Substitutions in a minibinder against a Planctopirus limnophila helix-turn-helix domain protein

Target, the helix-turn-helix domain protein: MKPNELPEVFSRNLKAARQRAGMSQRKLAEITGCSFASVCRWETGRESPNLTTIVKLAEGLQVPPEALLTNFGFEMLQPISA

Starting binder: SERQRRNNRQLLELLRAAREFARLGPDREGVKAYVRQLFEDDPELYAGVDEEEFTELMLAIVRRIRAAAA

Co-folded model of the target and the binder:
Amino acid sequence: MKPNELPEVFSRNLKAARQRAGMSQRKLAEITGCSFASVCRWETGRESPNLTTIVKLAEGLQVPPEALLTNFGFEMLQPISA
Amino acid sequence: SERQRRNNRQLLELLRAAREFARLGPDREGVKAYVRQLFEDDPELYAGVDEEEFTELMLAIVRRIRAAAA
Repeated sequence: MKPNELPEVFSRNLKAARQRAGMSQRKLAEITGCSFASVCRWETGRESPNLTTIVKLAEGLQVPPEALLTNFGFEMLQPISA
Repeated sequence: SERQRRNNRQLLELLRAAREFARLGPDREGVKAYVRQLFEDDPELYAGVDEEEFTELMLAIVRRIRAAAA
């Protein structure tokens, strides 16, 4: 993966997981303790959060954190507990 | 920003290494040793990063890459 593709991959996966869960950006920020501004920025595809934040987002979205970081698309997500 | 560049470098190395380990076959102890060496070689880049969390995420990515290739 090229360096500039990582924020785009993350933004697409984050948006897909959030929309699949039926959450607004504000709701996701609320349940994860992230700022609304940060969630908006991450979904623009211009930056990525740190690892700890990625784990918090994944927990709030009930997806494995690696599903937010890979090119395999949201439909290949497997919950860790499933 | 400087923090963003560090975050990007951390994540890119995570994915790069996971792809290499996916080719070579999963080896938990090998990944753990690699991550420990990585953190020792560049402590500033990985300052504040949990080594165990980084290792486990790398292993999870390796498993996902291999599953997609199967």

All structures and effects on binding described here were predicted by computation, and none was measured.

Mutant 1. Ala60→Glu, Arg64→Gly and Ala68→Pro were predicted to diminish binding, and no reliable pose emerged. The original residues, in binder helix 3, had touched the target's Glu66, Ala67 and Phe72. Glycine and proline may have destabilized the helix, and an acid may have repelled Glu66. The starting binder remained the working design.

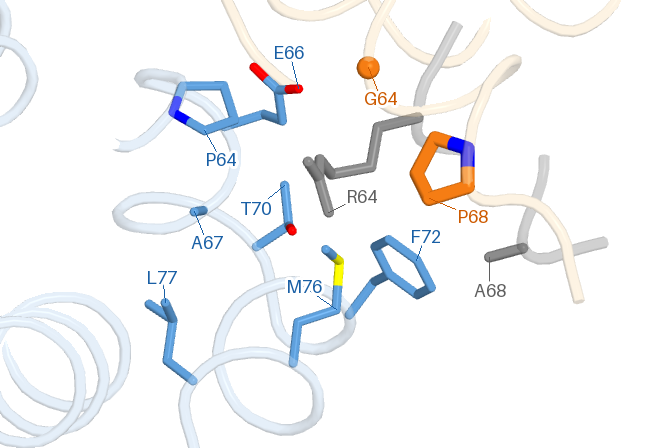
Arg64→Gly and Ala68→Pro near target Glu66, Ala67 and Phe72, with old side chains gray, new ones orange and target residues blue. Only one of the repeated predictions is pictured each time, with dashes for its possible hydrogen bonds; the text follows the consensus of the predictions, so the two can differ.

Mutant 2. Gln4→Ser, in helix 1, boosted predicted binding and was kept. Serine preserved the contact with target Glu47 and added a hydrogen bond to the backbone of target Ser48. Binder Asn7 gained a bond to that backbone too, and contacts with Ser48 and Pro49. The shorter side chain probably let the helix settle against this loop.

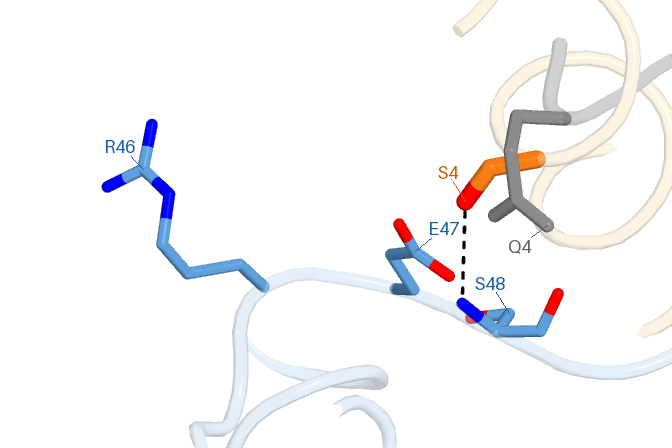
Gln4→Ser beside target Arg46, Glu47 and Ser48.

Mutant 3. With Leu14→Phe and Ile65→Leu, predicted binding fell sharply. Phe14 lay against target Leu51, which leucine had only grazed, and position 65 still met target Phe72. However, binder Asn8 and Glu53 lost hydrogen bonds to target Ser48 and Thr52, respectively, and Glu53 approached the like-charged target Glu59. The ring may have displaced the helices.

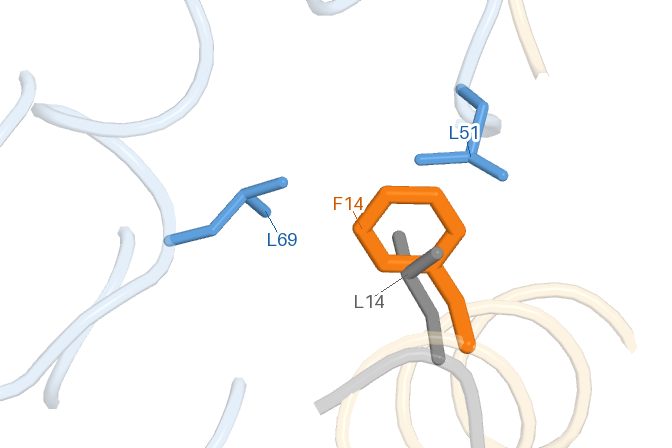
Leu14→Phe with target Leu51 and Leu69.

Mutant 4. Asn8→Ile, Glu53→Asn and Ile61→Pro were predicted to diminish binding greatly. In a shifted pose, Ile8 reached the target's Leu6, Phe10 and Phe72 but could not hydrogen-bond to Ser48. Asn53 gave up packing against target Leu51 and Val55, while Pro61 lost target Glu66 and may have distorted helix 3.

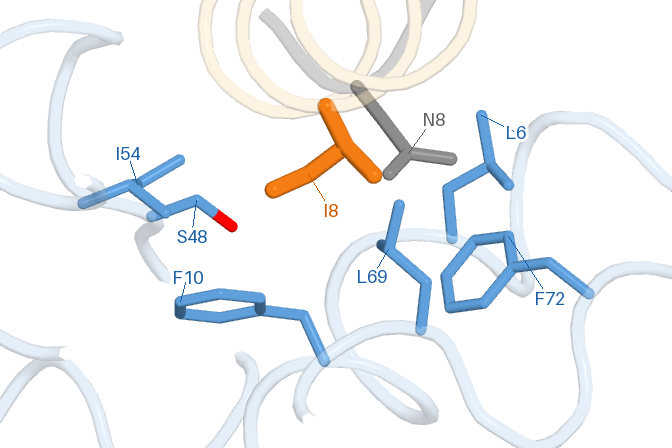
Asn8→Ile among target Leu6, Phe10, Ser48 and Phe72, with the old binder superimposed on the new pose.

Mutant 5. Ser4→Thr, Ala60→Leu and Ile65→Tyr brought a large predicted loss of binding. Threonine retained a hydroxyl but not the bond to the target's Ser48 backbone, perhaps because branching restricted it. The larger residues at 60 and 65 found no new partners, and binder Leu57 lost target Glu66.

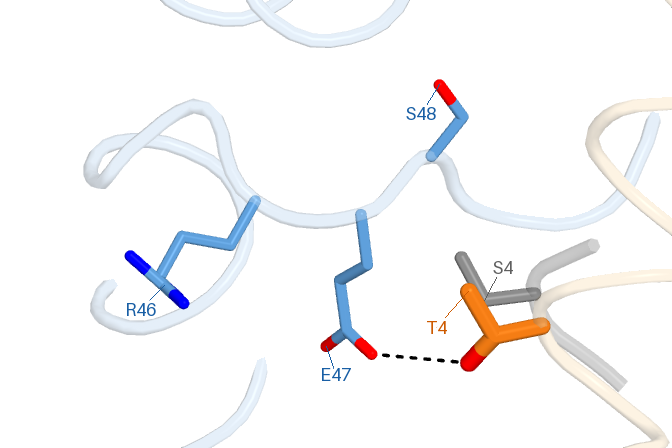
Ser4→Thr beside target Glu47 and Ser48.

Mutant 6. Leu14→Gly with Glu53→Leu was predicted to diminish binding severely. Gly14 lost leucine's light contact with target Leu51 and Leu69. Leu53 still rested on target Leu51 and Val55, without the bond to Thr52. Either a more flexible helix 1 or the missing bond could have contributed.

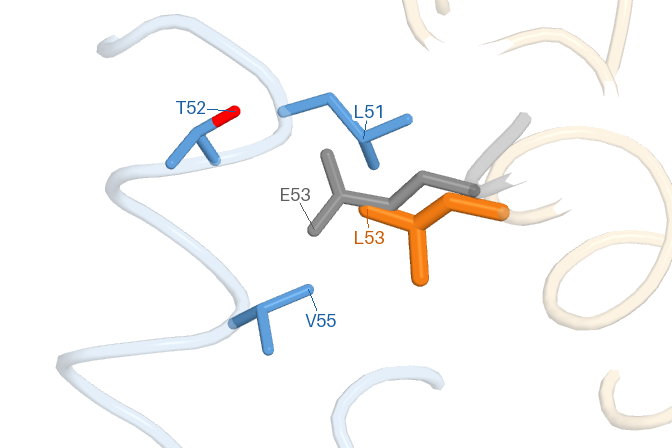
Glu53→Leu with target Leu51, Thr52 and Val55.

Mutant 7. Asn7→Thr, Asn8→Val and Ala60→His diminished predicted binding. The binder docked differently, with Thr7 on the target's Leu6, Val8 on its Leu69 and Phe72, and His60 bonded to its Glu59. Both asparagines had hydrogen-bonded to target Ser48, suggesting that they helped fix the earlier orientation.

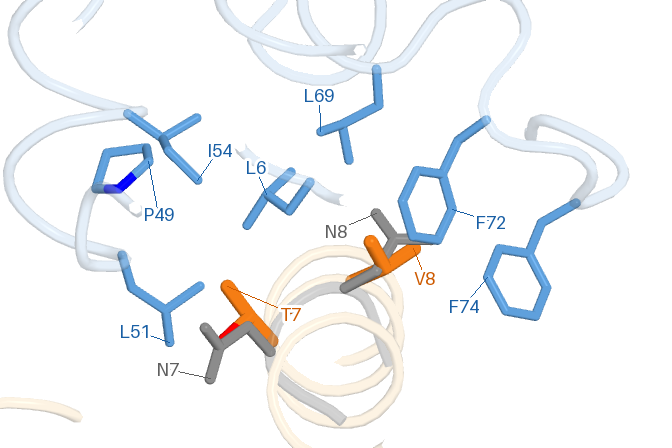
Asn7→Thr and Asn8→Val near target Leu6, Leu69 and Phe72, with the old binder superimposed on the new pose.

Mutant 8. After Glu53→Trp and Leu57→Phe, predicted binding dropped steeply and the placement was uncertain. The replaced residues had together covered target Leu51, Val55, Pro65 and Glu66. Two aromatic rings may have been too bulky for that surface.

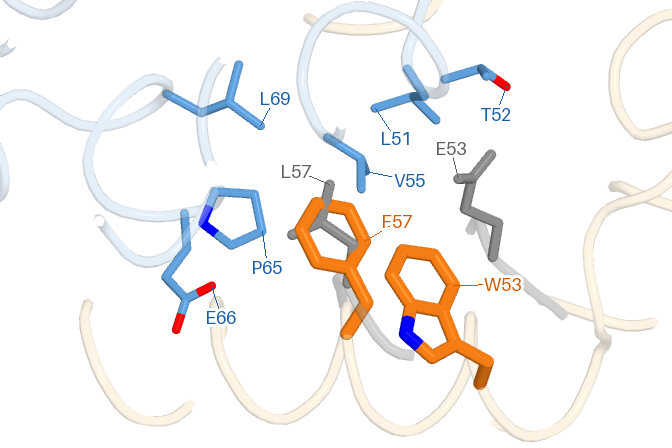
Glu53→Trp and Leu57→Phe near target Leu51, Val55, Pro65 and Glu66.

Mutant 9. Glu53→Arg, Leu57→Arg and Arg64→Met were predicted to diminish binding greatly, leaving no dependable pose. Two long, charged side chains plausibly suited the patch around target Leu51 poorly. Methionine also could not reproduce the hydrogen bond from Arg64 to the target's Met76 backbone.

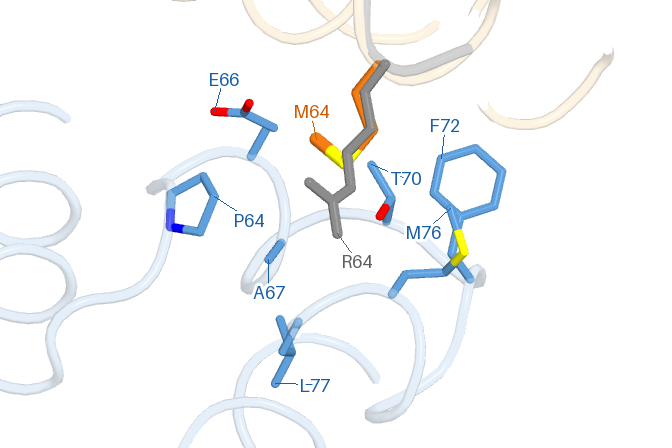
Arg64→Met near target Glu66, Phe72 and Met76, with the mutant superimposed on the working design's pose.

Mutant 10. Ser4→Gln and Leu12→Tyr weakened modelled binding. Restoring glutamine removed the bond to the target's Ser48 backbone, and binder Asn7 lost packing on the loop, consistent with mutant 2. Tyr12 kept target Pro3 but exchanged Leu6 for Lys2, and its own effect was unresolved.

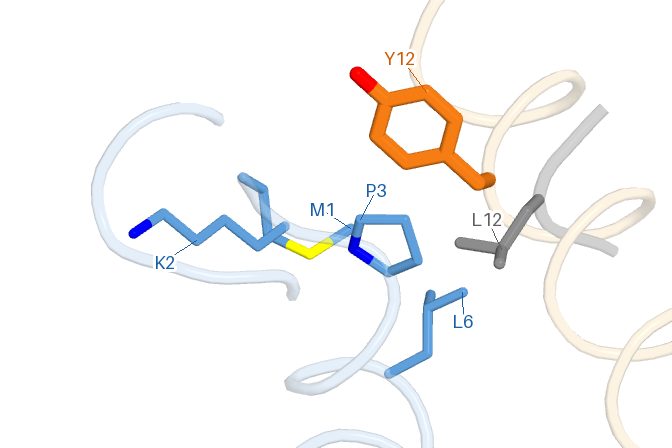
Leu12→Tyr with target Lys2, Pro3 and Leu6.

Mutant 11. For Glu53→Tyr and Ile61→Val, the prediction was much weaker binding without a credible pose. As in mutant 8, a ring at 53 may have crowded target Leu51 and Val55. Valine also shortened a side chain that had leaned on target Glu66.

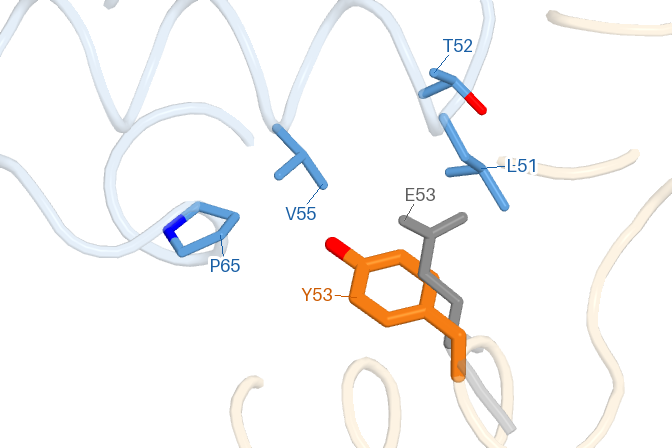
Glu53→Tyr near target Leu51, Thr52 and Val55.

Mutant 12. Leu11→Ala, Leu57→Met and Arg64→Glu strongly diminished predicted binding, and docking was unreliable. Alanine removed most of a side chain that had filled the space between target Leu6, Ile54 and Leu69. The charge reversal at 64 probably opposed target Glu66, while methionine's role could not be separated.

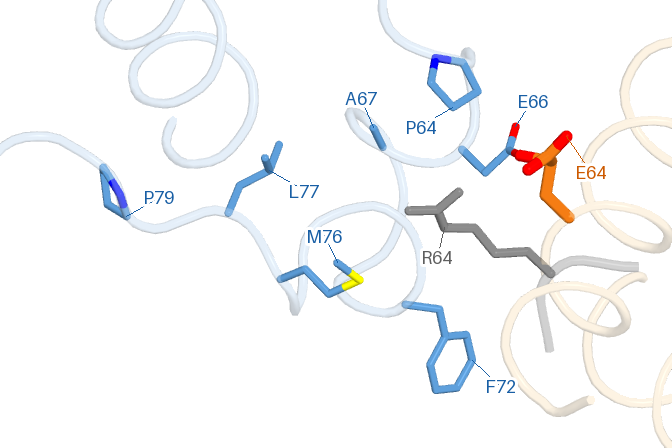
Arg64→Glu near target Glu66, Phe72 and Met76.

Mutant 13. Ser4→Asn, Leu11→Tyr and Arg64→Lys were predicted to diminish binding substantially. Asn4 kept the backbone bond to target Ser48, and Tyr11 added one to target Pro49. Yet binder Glu53 and Leu57 both left target Leu51, possibly wedged away by the ring. Lys64 retained only target Glu66, losing Phe72 and Met76.

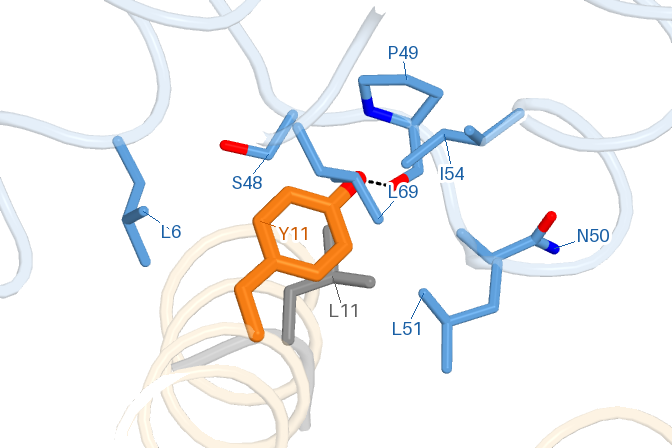
Leu11→Tyr among target Leu6, Pro49, Leu51 and Ile54.

Mutant 14. Ala68→Leu left predicted binding essentially unchanged and was not kept. Neither residue, near the end of helix 3, touched the target consistently, so the extra hydrophobic surface apparently went unused.

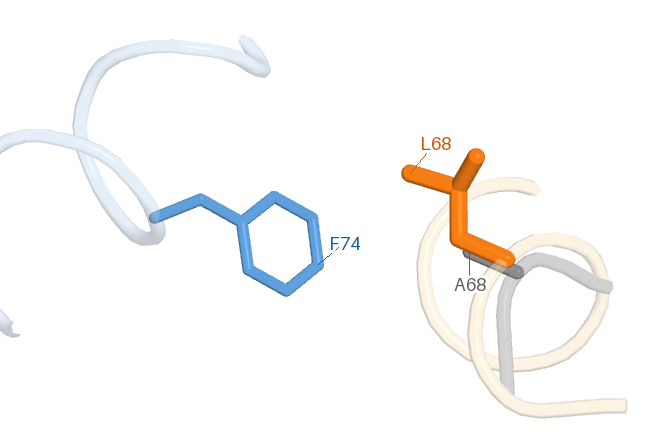
Ala68→Leu near target Phe74, with the old binder superimposed on the new pose.

Mutant 15. Asn8→Ile, Leu57→Gly and Arg64→Ile caused a large fall in predicted binding, with no trustworthy pose. The isoleucines could not supply the side-chain bonds to target Ser48 and Met76, and glycine had nothing to set against target Leu51. Any of these losses could have mattered.

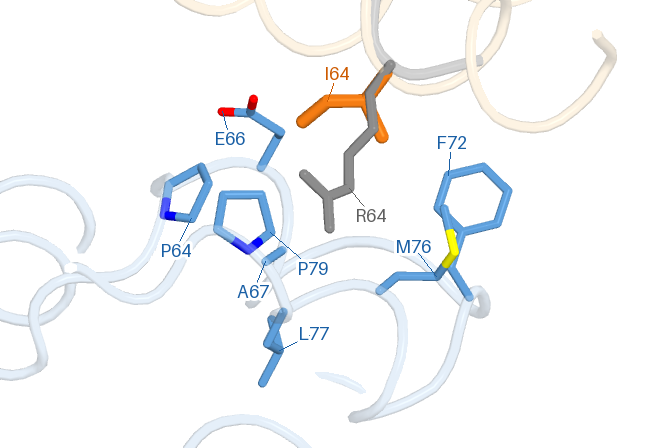
Arg64→Ile near target Glu66, Phe72 and Met76, with the mutant superimposed on the working design's pose.

Mutant 16. Asn8→Thr, Pro26→Val and Gly48→Asp were predicted to boost binding, and all three entered the working design. Unlike isoleucine or valine at position 8, threonine could still hydrogen-bond to target Ser48, and it packed against Leu6 instead of Pro7. The other two sat in binder loops without stable target contacts, although indirect effects remained possible.

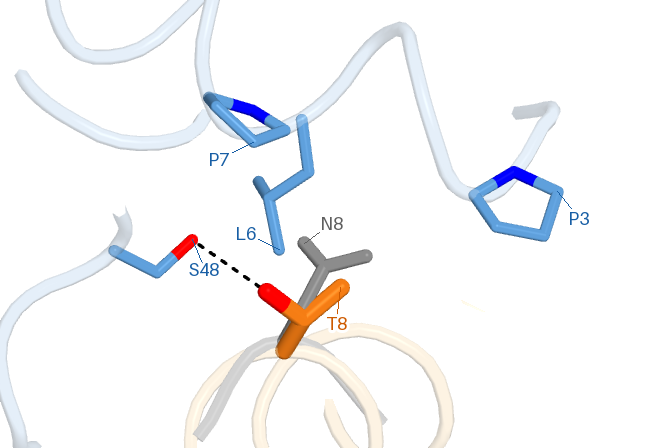
Asn8→Thr with target Leu6, Pro7 and Ser48.

Mutant 17. Glu53→Leu and Ile65→Thr boosted computed binding and were carried forward. Leucine gave up the bond to target Thr52 but offered a nonpolar match for Leu51 and Val55. Thr65 stayed on target Phe72, and binder Ile61 gained target Thr70. Since mutant 6 also carried Leu53, its loss more likely arose from Gly14, though the backgrounds differed.

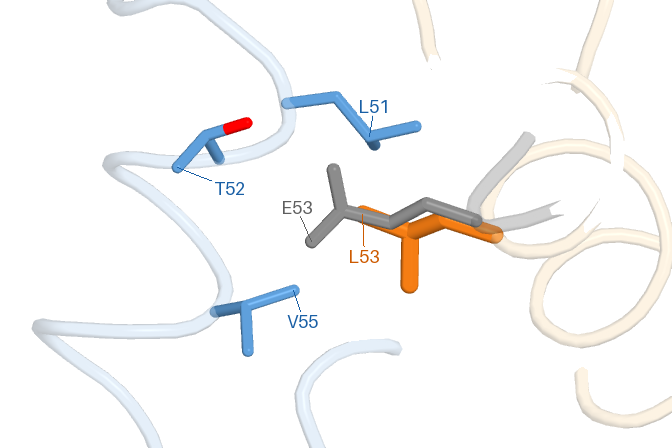
Glu53→Leu with target Leu51, Thr52 and Val55.

Mutant 18. Leu12→Thr, Leu15→Val and Leu57→Val were together predicted to boost binding, and became part of the working design. Thr12 kept the target's Met1 and Pro3 but released Leu6, Val15 stayed on Met1, and Val57 retained only Leu51. Binder Leu11 and Leu14 now also packed against target Leu51, suggesting that smaller neighbors allowed closer seating.

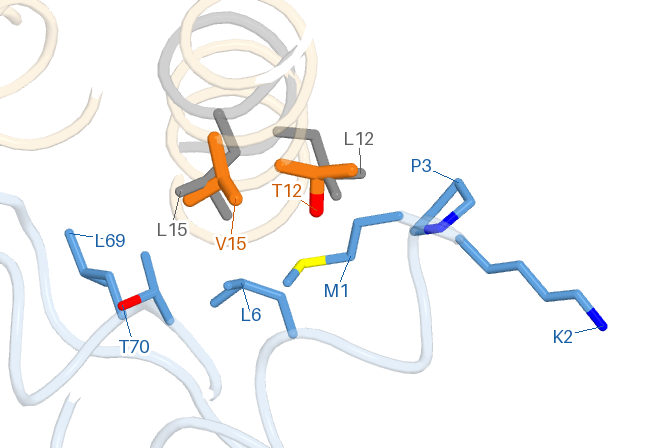
Leu12→Thr and Leu15→Val near target Met1, Pro3 and Leu6.

Mutant 19. Gln37→Arg made no appreciable difference to predicted binding and was not adopted. This helix 2 position lacked lasting target contacts with either side chain.

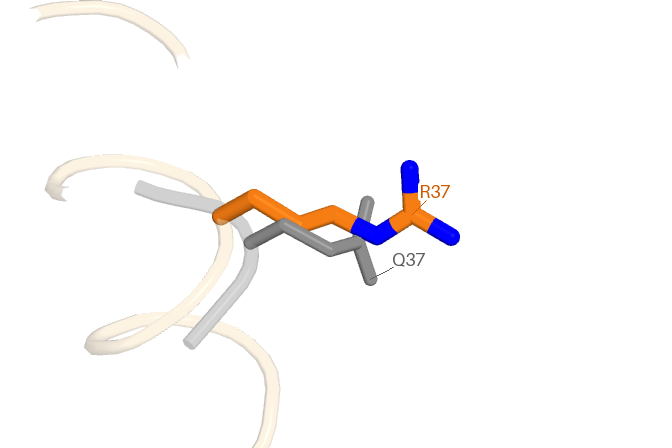
Gln37→Arg, with no target residue close enough to be drawn.

The best design was mutant 18, which had a confidently modelled interface and was predicted to bind far better than the starting binder.

Final binder: SERSRRNTRQLTELVRAAREFARLGVDREGVKAYVRQLFEDDPELYADVDEELFTEVMLAIVRRTRAAAA

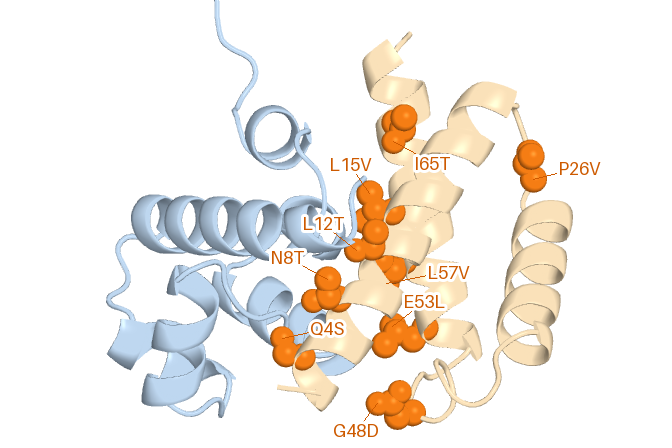
The final complex, with the target pale blue, the binder pale orange and side chains that differ from the start as orange spheres.

Overall, the predictions favored a polar anchor beside an aliphatic core. Small polar residues on binder helix 1, Ser4, Asn7 and Thr8, hydrogen-bonded to target Ser48. Binder Leu11, Leu14, Leu53, Phe54 and Val57 surrounded target Leu51, with Leu11 also reaching Leu6, Ile54 and Leu69. Compact Thr12 and Val15 covered the target's N-terminus. On helix 3, Ala60 and Ile61 lay against target Glu66, with which Arg64 formed a salt bridge, and Ala68 touched target Phe72.

The predictions disfavored aromatic residues at binder positions 11, 14, 53 and 57, glycine or proline in the contacting helices, loss of the bonds to target Ser48, and replacement of Arg64. These cautions rested on combined substitutions, and only Ser4 was shown to give a predicted gain on its own.